Side-chain chemistry of a minibinder for a CoA-binding domain

How can a small helical protein cover a surface that mixes nonpolar side chains, exposed backbone and charges of both signs? Burying nonpolar groups pays, but polar groups stripped of water need new partners. That was the problem posed by our target, a CoA-binding domain-containing protein from Bacteroidota.

The target sequence was: MSKKTLVIGASTNPTRYSNMATHKLLEHKHEVELLGKQSGEVAGHTIKQSTEELSADFHTVTLYINSERQIEYFDYLVALHPQRVIFNPGTENPSLKLLLEKNGIQTLEACTLVLLATGQF

The 71-residue starting binder was: SEQEQLEEMKRELNRMFFQRFKEFEREFYEAHPGASFDEMFDSAEFLQFLADFFAMFDEALRKGKAFVRSQ

Modelled complex:
């Protein structure tokens, strides 16, 4: 079953693990949309630079930005109300985790690449 | 059951990634004081960490539960 996924912190650099995750998500037949500061494409998907350009409906958001950069997305993520938000290693944010859970949004501290590789995504 | 044990092993692999990443992160910033989030994730050291972890990970999935004990 496709879990439509927003990647926040997308990069065109193939050695960044958000880029690897984007490719792996598509390999596993998940729809993706990409948000990041850098313009460009990953696997034919445009990196969007503002949340206004994104669909309104995501199952999963996977975070590849540090806790400081996450602050501007707190209200957006609550309003978006995905089923879950994944904090990849290095992106842990106790304040955001608490906020999301108080608003009925599941959170998970996990490596998205490991989840996909084990079939746990 | 075997299925429950396999699913528990898969969850343990994710916890192991986080634990090994925290060790890597501490060592990286000790060696590179003041390095940024982007500098760490762009580093050759991180790319090697990732390659090493997934080599062990692929071996573990092939061999089942034995992976955890060989660490």
């Amino acid at each position: 079953m496709s879990k439509k996924t927003l990647v926040i912190g997308a990069s065109t650099n193939p050695t960044r693990y958000s880029n690897m995750a984007t490719h792996k998500l598509l390999e596993h037949k998940h729809e993706v949309e990409l948000l990041g500061k850098q313009s460009g494409e990953v696997a034919g998907h445009t990196i969007k630079q503002s949340t206004e350009e994104l669909s309104a409906d995501f199952h999963t958001v996977t975070l590849y930005i540090n806790s400081e950069r996450q602050i501007e997305y707190f209200d957006y993520l609550v309003a978006l109300h995905p089923q879950r938000v994944i904090f990849n290693p290095g992106t842990e944010n106790p304040s955001l985790k608490l906020l999301l859970e108080k608003n009925g949004i599941q959170t998970l501290e996990a490596c998205t690449l490991v989840l996909l590789a084990t079939g746990q995504f | 059951s075997e299925q429950e044990q396999l699913e528990e092993m898969k969850r343990e692999l994710n916890r192991m990634f986080f634990q090994r990443f925290k060790e890597f992160e501490r060592e990286f910033y000790e060696a590179h004081p003041g390095a940024s989030f982007d500098e760490m994730f762009d580093s050759a050291e991180f790319l090697q960490f990732l390659a090493d972890f997934f080599a062990m990970f692929d071996e573990a999935l092939r061999k089942g539960k034995a992976f955890v004990r060989s660490q």

No binding experiment stood behind this work; every structure and outcome was a prediction. Each round edited the best design so far, which I'll call the template.

In round one, with p.Asn14Leu and p.Asp42Glu, the binder was predicted to hold the target more firmly. In its first helix, Leu14 gave up asparagine's hydrogen bond to the target's Cys111 backbone, kept Ala110 and Val114, and reached Leu115. In its second helix, Glu42 preserved the salt bridge to target Arg16. Added nonpolar contact may have helped, but neither edit was tested alone. Both entered the template.

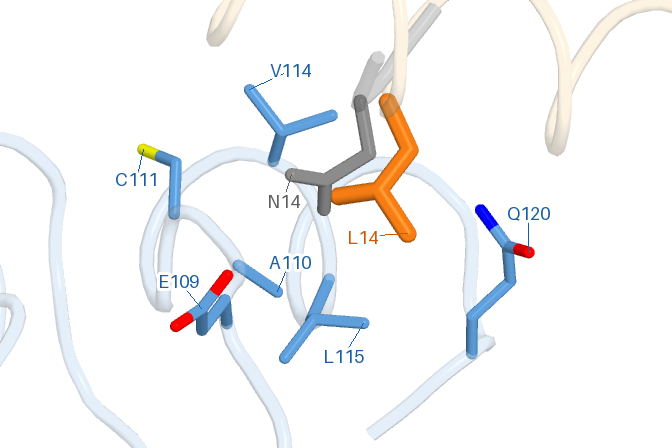
The p.Asn14Leu edit, old side chain gray and new orange, with target Ala110, Cys111, Val114 and Leu115 in blue. Each close-up shows one of several predicted models, with close polar atoms joined by dashes; only those that persist from model to model count as bonds in the text.

In round two, our calculations indicated that p.Phe18Leu with p.Phe57Pro strongly disfavored complex formation. No reliable pose emerged. Binder Phe18 had lain against a target patch around Pro89 and Ala110, and Phe57 against Ala117 and Thr118. Proline lacks the backbone hydrogen that helices rely on, so it may have disrupted the third helix.

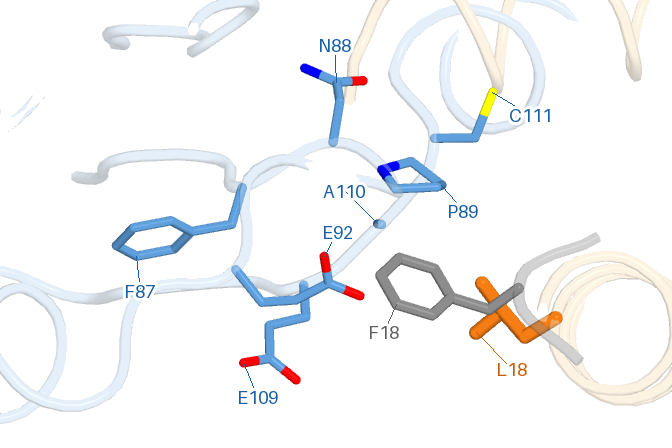
The p.Phe18Leu edit, superimposed on the earlier pose, near target Pro89, Glu92 and Ala110.

Round three's p.Leu14Asp and p.Phe18Leu were thought to leave the binder about as able to bind. Its Asp14 traded nonpolar contacts for a hydrogen bond to target Gln120, while its Lys10 lost a backbone hydrogen bond to that residue. The smaller Leu18 retained only target Pro89 and Ala110. Gains and losses may have cancelled, and the template stayed.

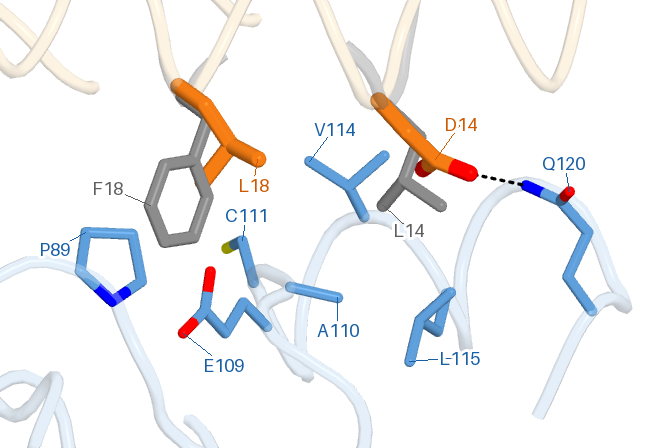
The p.Leu14Asp and p.Phe18Leu edits beside target Pro89, Ala110, Val114 and Gln120.

With p.Phe21Leu in round four, the modelled binder appeared to bind far less tightly. Its first-helix Phe21 had rested on target Pro89 and Gly90, and with leucine it found no convincing placement. Perhaps a flat ring fitted that loop better than a branched side chain did.

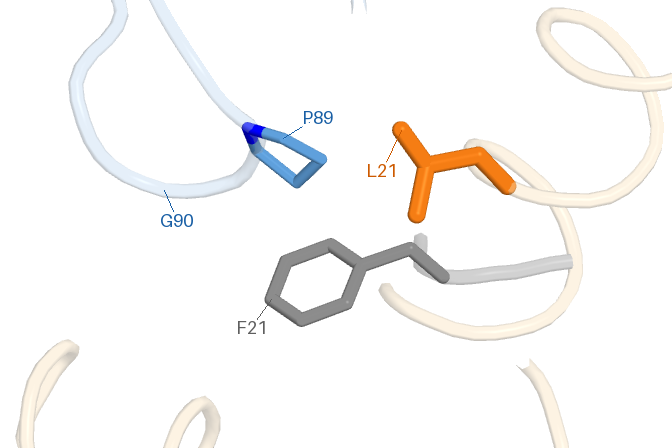
The p.Phe21Leu edit beside target Pro89 and Gly90.

Round five's p.Asp38Ile with p.Glu42Pro was flagged by the calculations as probably far looser than the template. Binder Asp38 had formed salt bridges with target Arg16 and Arg69, and Glu42 with Arg16. The variant could not be placed reliably. Lost charge pairing, a proline in the second helix, or both could have been responsible.

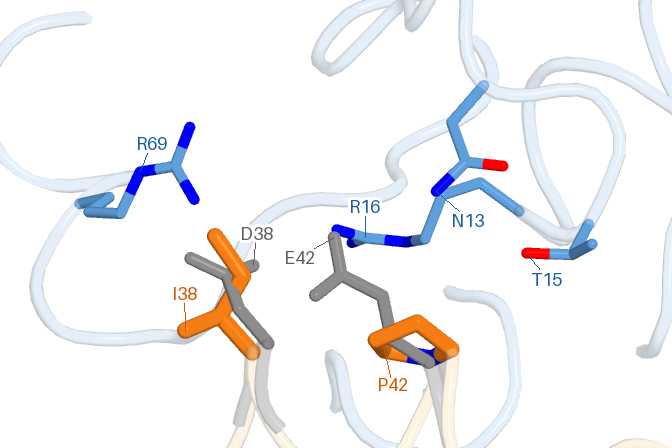
The p.Asp38Ile and p.Glu42Pro edits, superimposed on the earlier pose, near target Arg16 and Arg69.

In round six, the predicted effect of p.Phe21Trp on affinity was detrimental. Tryptophan touched target Pro89 and Gly90 just as phenylalanine had, so the contacts did not explain the loss.

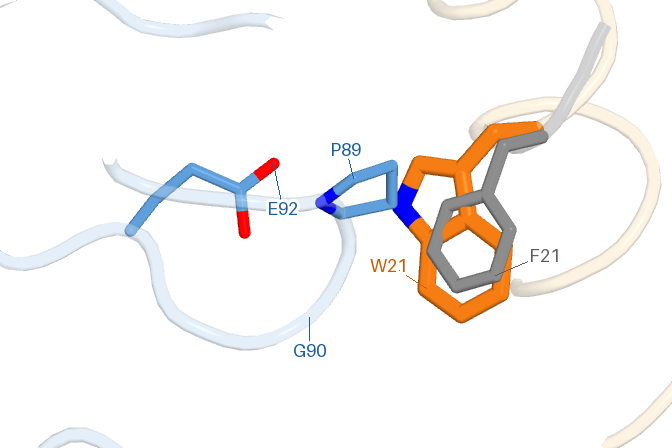
The p.Phe21Trp edit with target Pro89, Gly90 and Glu92.

With p.Phe18Tyr in round seven, the binder was computed to hold the target about as firmly. Tyrosine hydrogen-bonded to target Glu92 but no longer touched Asn88 or Ala110, and binder Phe37 lost target Gly90. The new bond seemingly just offset the lost packing, and the edit was not kept.

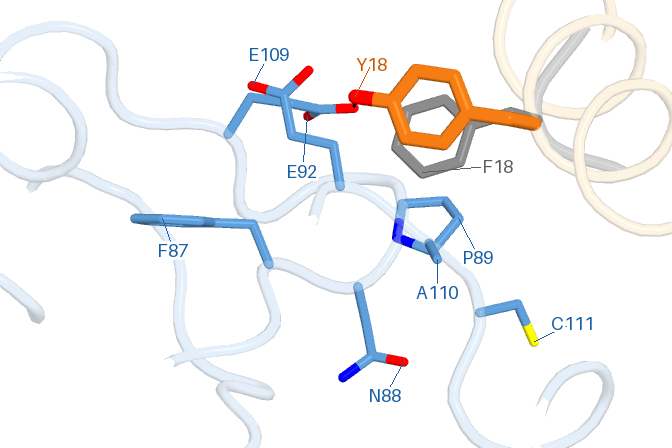
The p.Phe18Tyr edit among target Pro89, Glu92 and Glu109.

In round eight, calculations indicated that p.Lys10Ser with p.Lys22His disfavored the complex. In the binder's first helix, Ser10 still touched target Thr118 but lost the hydrogen bonds to its backbone and to Gln120. His22 replaced a salt bridge to target Glu92 with a hydrogen bond. Binder Leu14 and Phe17 also lost target Leu115 and Val114, respectively. Either lysine's reach or charge may have mattered.

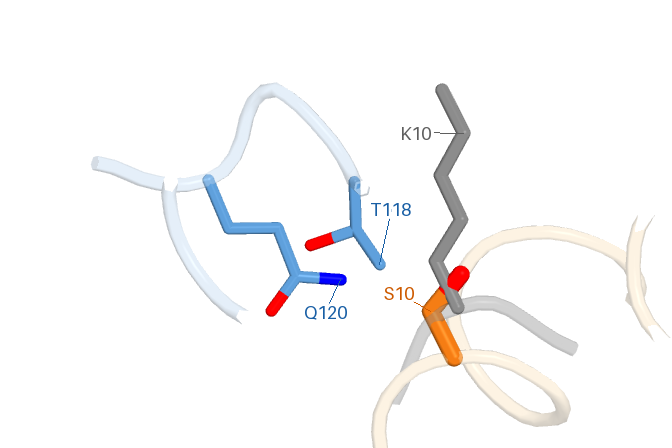
The p.Lys10Ser edit beside target Thr118 and Gln120.

Round nine's p.Phe57Leu was predicted to leave the binder better able to bind. Phenylalanine had touched target Ala117 and Thr118, whereas leucine settled against Val114. Leucine favors helices and may have fitted this nonpolar stretch of target helix more comfortably. The edit joined the template.

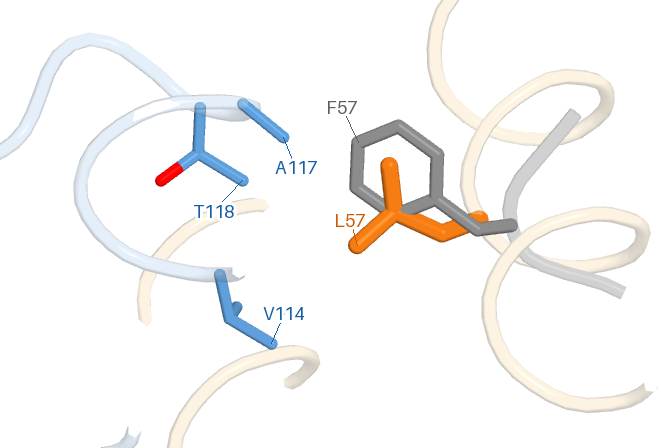
The p.Phe57Leu edit facing target Val114, Ala117 and Thr118.

With p.Phe21Ser and p.Leu61Met in round ten, the modelled binder appeared to bind about as tightly. Its Ser21 kept target Pro89 but lost Gly90, and Met61 leaned on target Thr118, which leucine had only grazed. Binder Glu25 gained a hydrogen bond to the Gly90 backbone, though near the like charge of target Glu92, and binder Leu14 exchanged target Gln120 for Ala110. These adjustments may have compensated for the missing ring. Neither edit was kept.

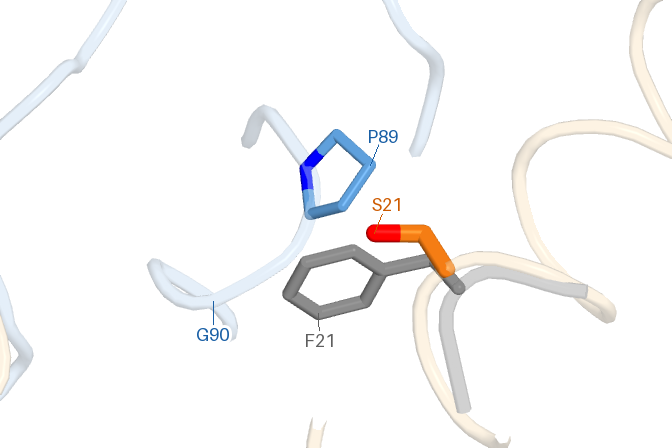
The p.Phe21Ser edit next to target Pro89 and Gly90.

Round eleven's p.Leu50Arg with p.Phe54Trp was predicted to be far looser than the template, with no dependable pose. In the binder's third helix, Leu50 had covered target Tyr17 and Met20, and Phe54 had covered Leu113 and Val114. A charge or a bulkier ring could each have suited this nonpolar surface poorly.

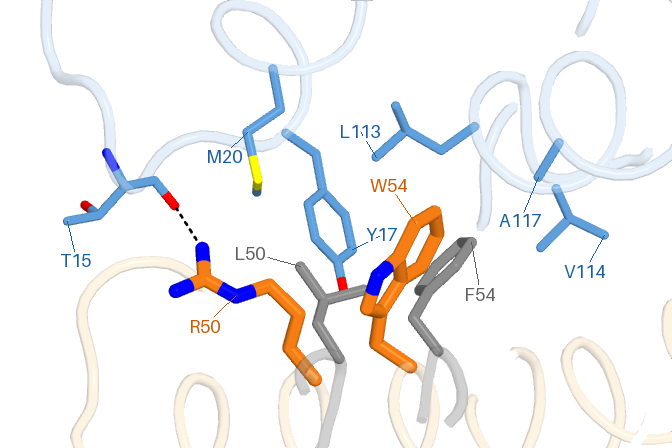
The p.Leu50Arg and p.Phe54Trp edits near target Tyr17, Met20, Leu113 and Val114.

In round twelve, the expected effect of p.Phe21Ile with p.Phe37Thr on affinity was severely detrimental. Binder Phe37, in the second helix, had nestled among target Tyr64, Ile65, Asn66, Gly90 and Thr91, while threonine merely brushed Arg16. Ile21 kept target Pro89 and exchanged Gly90 for Tyr17. Salt bridges from binder Asp38 to target Arg69 and from Glu42 to Arg16 vanished. This suggested a lost anchor at position 37, though the edits were not separated.

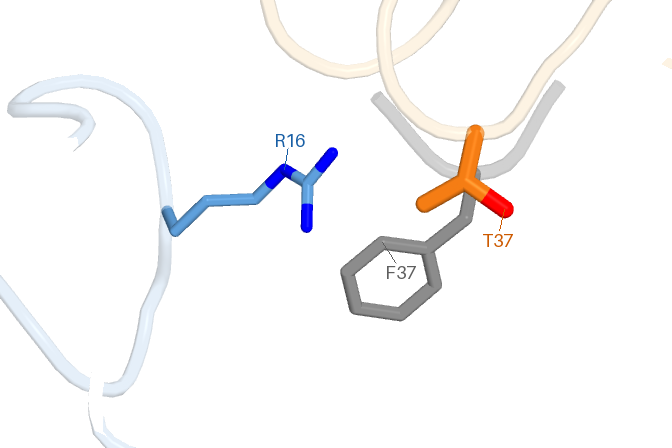
The p.Phe37Thr edit near target Arg16, with the old binder superimposed on the new pose.

With p.Glu2Ala and p.Phe18Leu in round thirteen, the binder was predicted to grip more firmly. Its position 2 made no steady target contact before or after. Leu18 kept target Pro89 and Ala110 while releasing Glu92 and Glu109, perhaps leaving those acids better hydrated, and alanine may have steadied the first helix. Since p.Phe18Leu had fared differently with other partners, it could not take sole credit. Both edits entered the template.

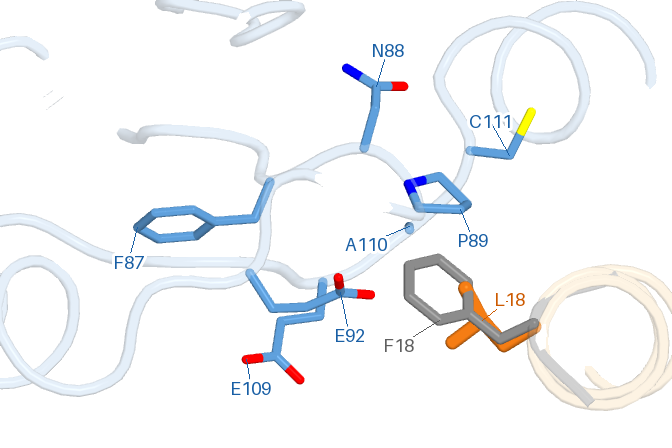
The p.Phe18Leu edit among target Pro89, Glu92, Glu109 and Ala110.

In round fourteen, our calculations indicated that p.Leu14Tyr with p.Phe41Ile strongly disfavored complex formation, leaving no trustworthy pose. Binder Leu14 had met target Val114, Leu115 and Gln120, and Phe41 had lain against Arg16 and Tyr17. Tyrosine may have crowded the former site, or isoleucine may have poorly replaced a ring at the latter.

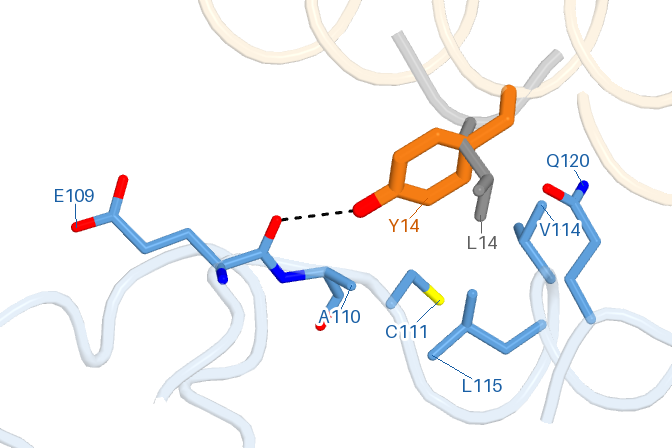
The p.Leu14Tyr edit beside target Val114, Leu115 and Gln120.

Round fifteen's p.Phe41Trp and p.Phe54Tyr were expected to leave the binder less able to bind. Its Trp41 kept target Tyr17, left Arg16 and reached Tyr64 and Thr91, while binder Phe37 shifted from Thr91 to Gly90. Tyr54 hydrogen-bonded to the target's Leu113 backbone and exchanged Val114 for Ala117. The new contacts apparently did not repay those displaced.

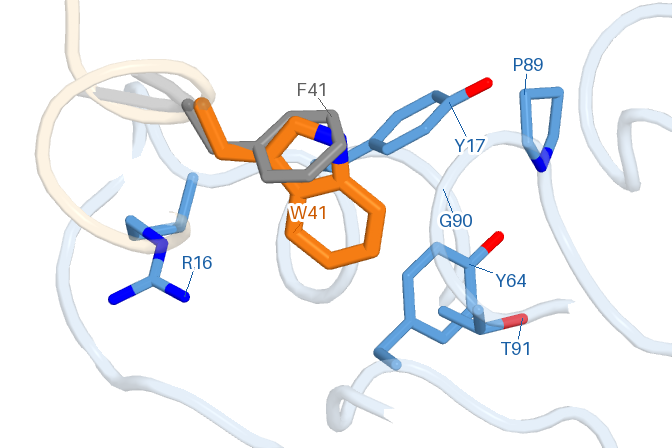
The p.Phe41Trp edit among target Arg16, Tyr17, Tyr64 and Thr91.

With p.Leu57Pro in round sixteen, the modelled binder appeared to bind far less tightly. Leucine had rested on target Val114, and proline gave no credible pose. Here proline acted alone, supporting the inference that it disturbed the third helix.

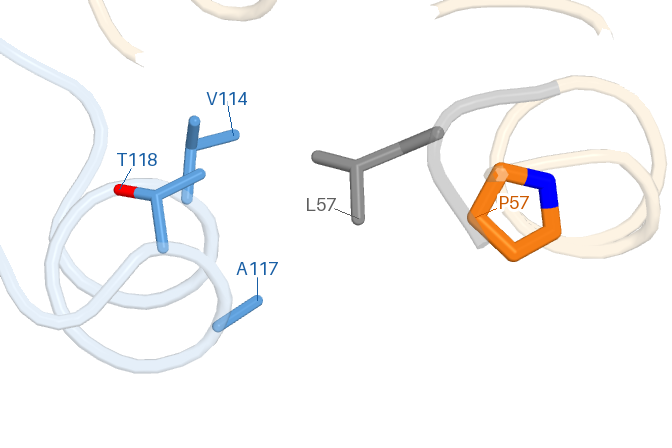
The p.Leu57Pro edit, superimposed on the earlier pose, near target Val114, Ala117 and Thr118.

The best design was the template from round thirteen, carrying p.Glu2Ala, p.Asn14Leu, p.Phe18Leu, p.Asp42Glu and p.Phe57Leu. It was predicted to bind far better than the start, through a confidently modelled interface.

Its sequence was: SAQEQLEEMKRELLRMFLQRFKEFEREFYEAHPGASFDEMFESAEFLQFLADFFAMLDEALRKGKAFVRSQ

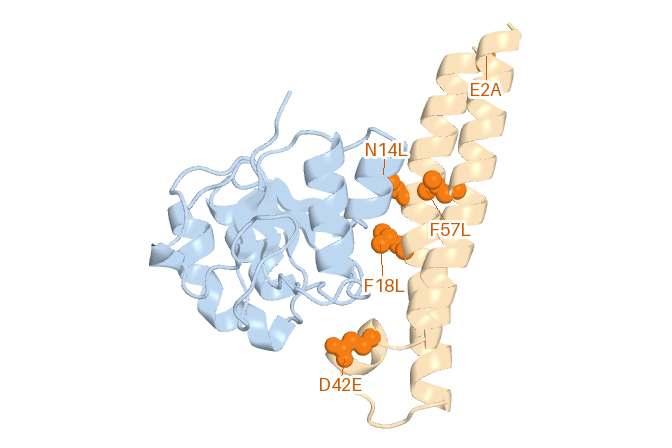
The final complex, target pale blue and binder pale orange, with side chains that differ from the start as orange spheres.

So what did this target want? The predictions favored a nonpolar binder face, with Leu14, Phe17, Phe54 and Leu57 around target Val114, Leu18 and Phe21 on Pro89, and Leu50 on Met20. They favored binder Phe37 in the target loops around Tyr64, Phe41 against Arg16 and Tyr17, acids at binder positions 38 and 42 facing the target's arginines, and keeping the lysine pair at 10 and 22. Much of this rested on paired edits.

Binder position 18 accepted several side chains, whereas 21 gave up phenylalanine without predicted cost only for serine alongside Met61. The predictions argued against helical proline, most clearly at 57, and against combinations that removed the acids, shrank Phe37, put charge at 50 or enlarged the rings at 41 and 54. An added hydrogen bond or a bigger side chain was no guarantee of better predicted binding.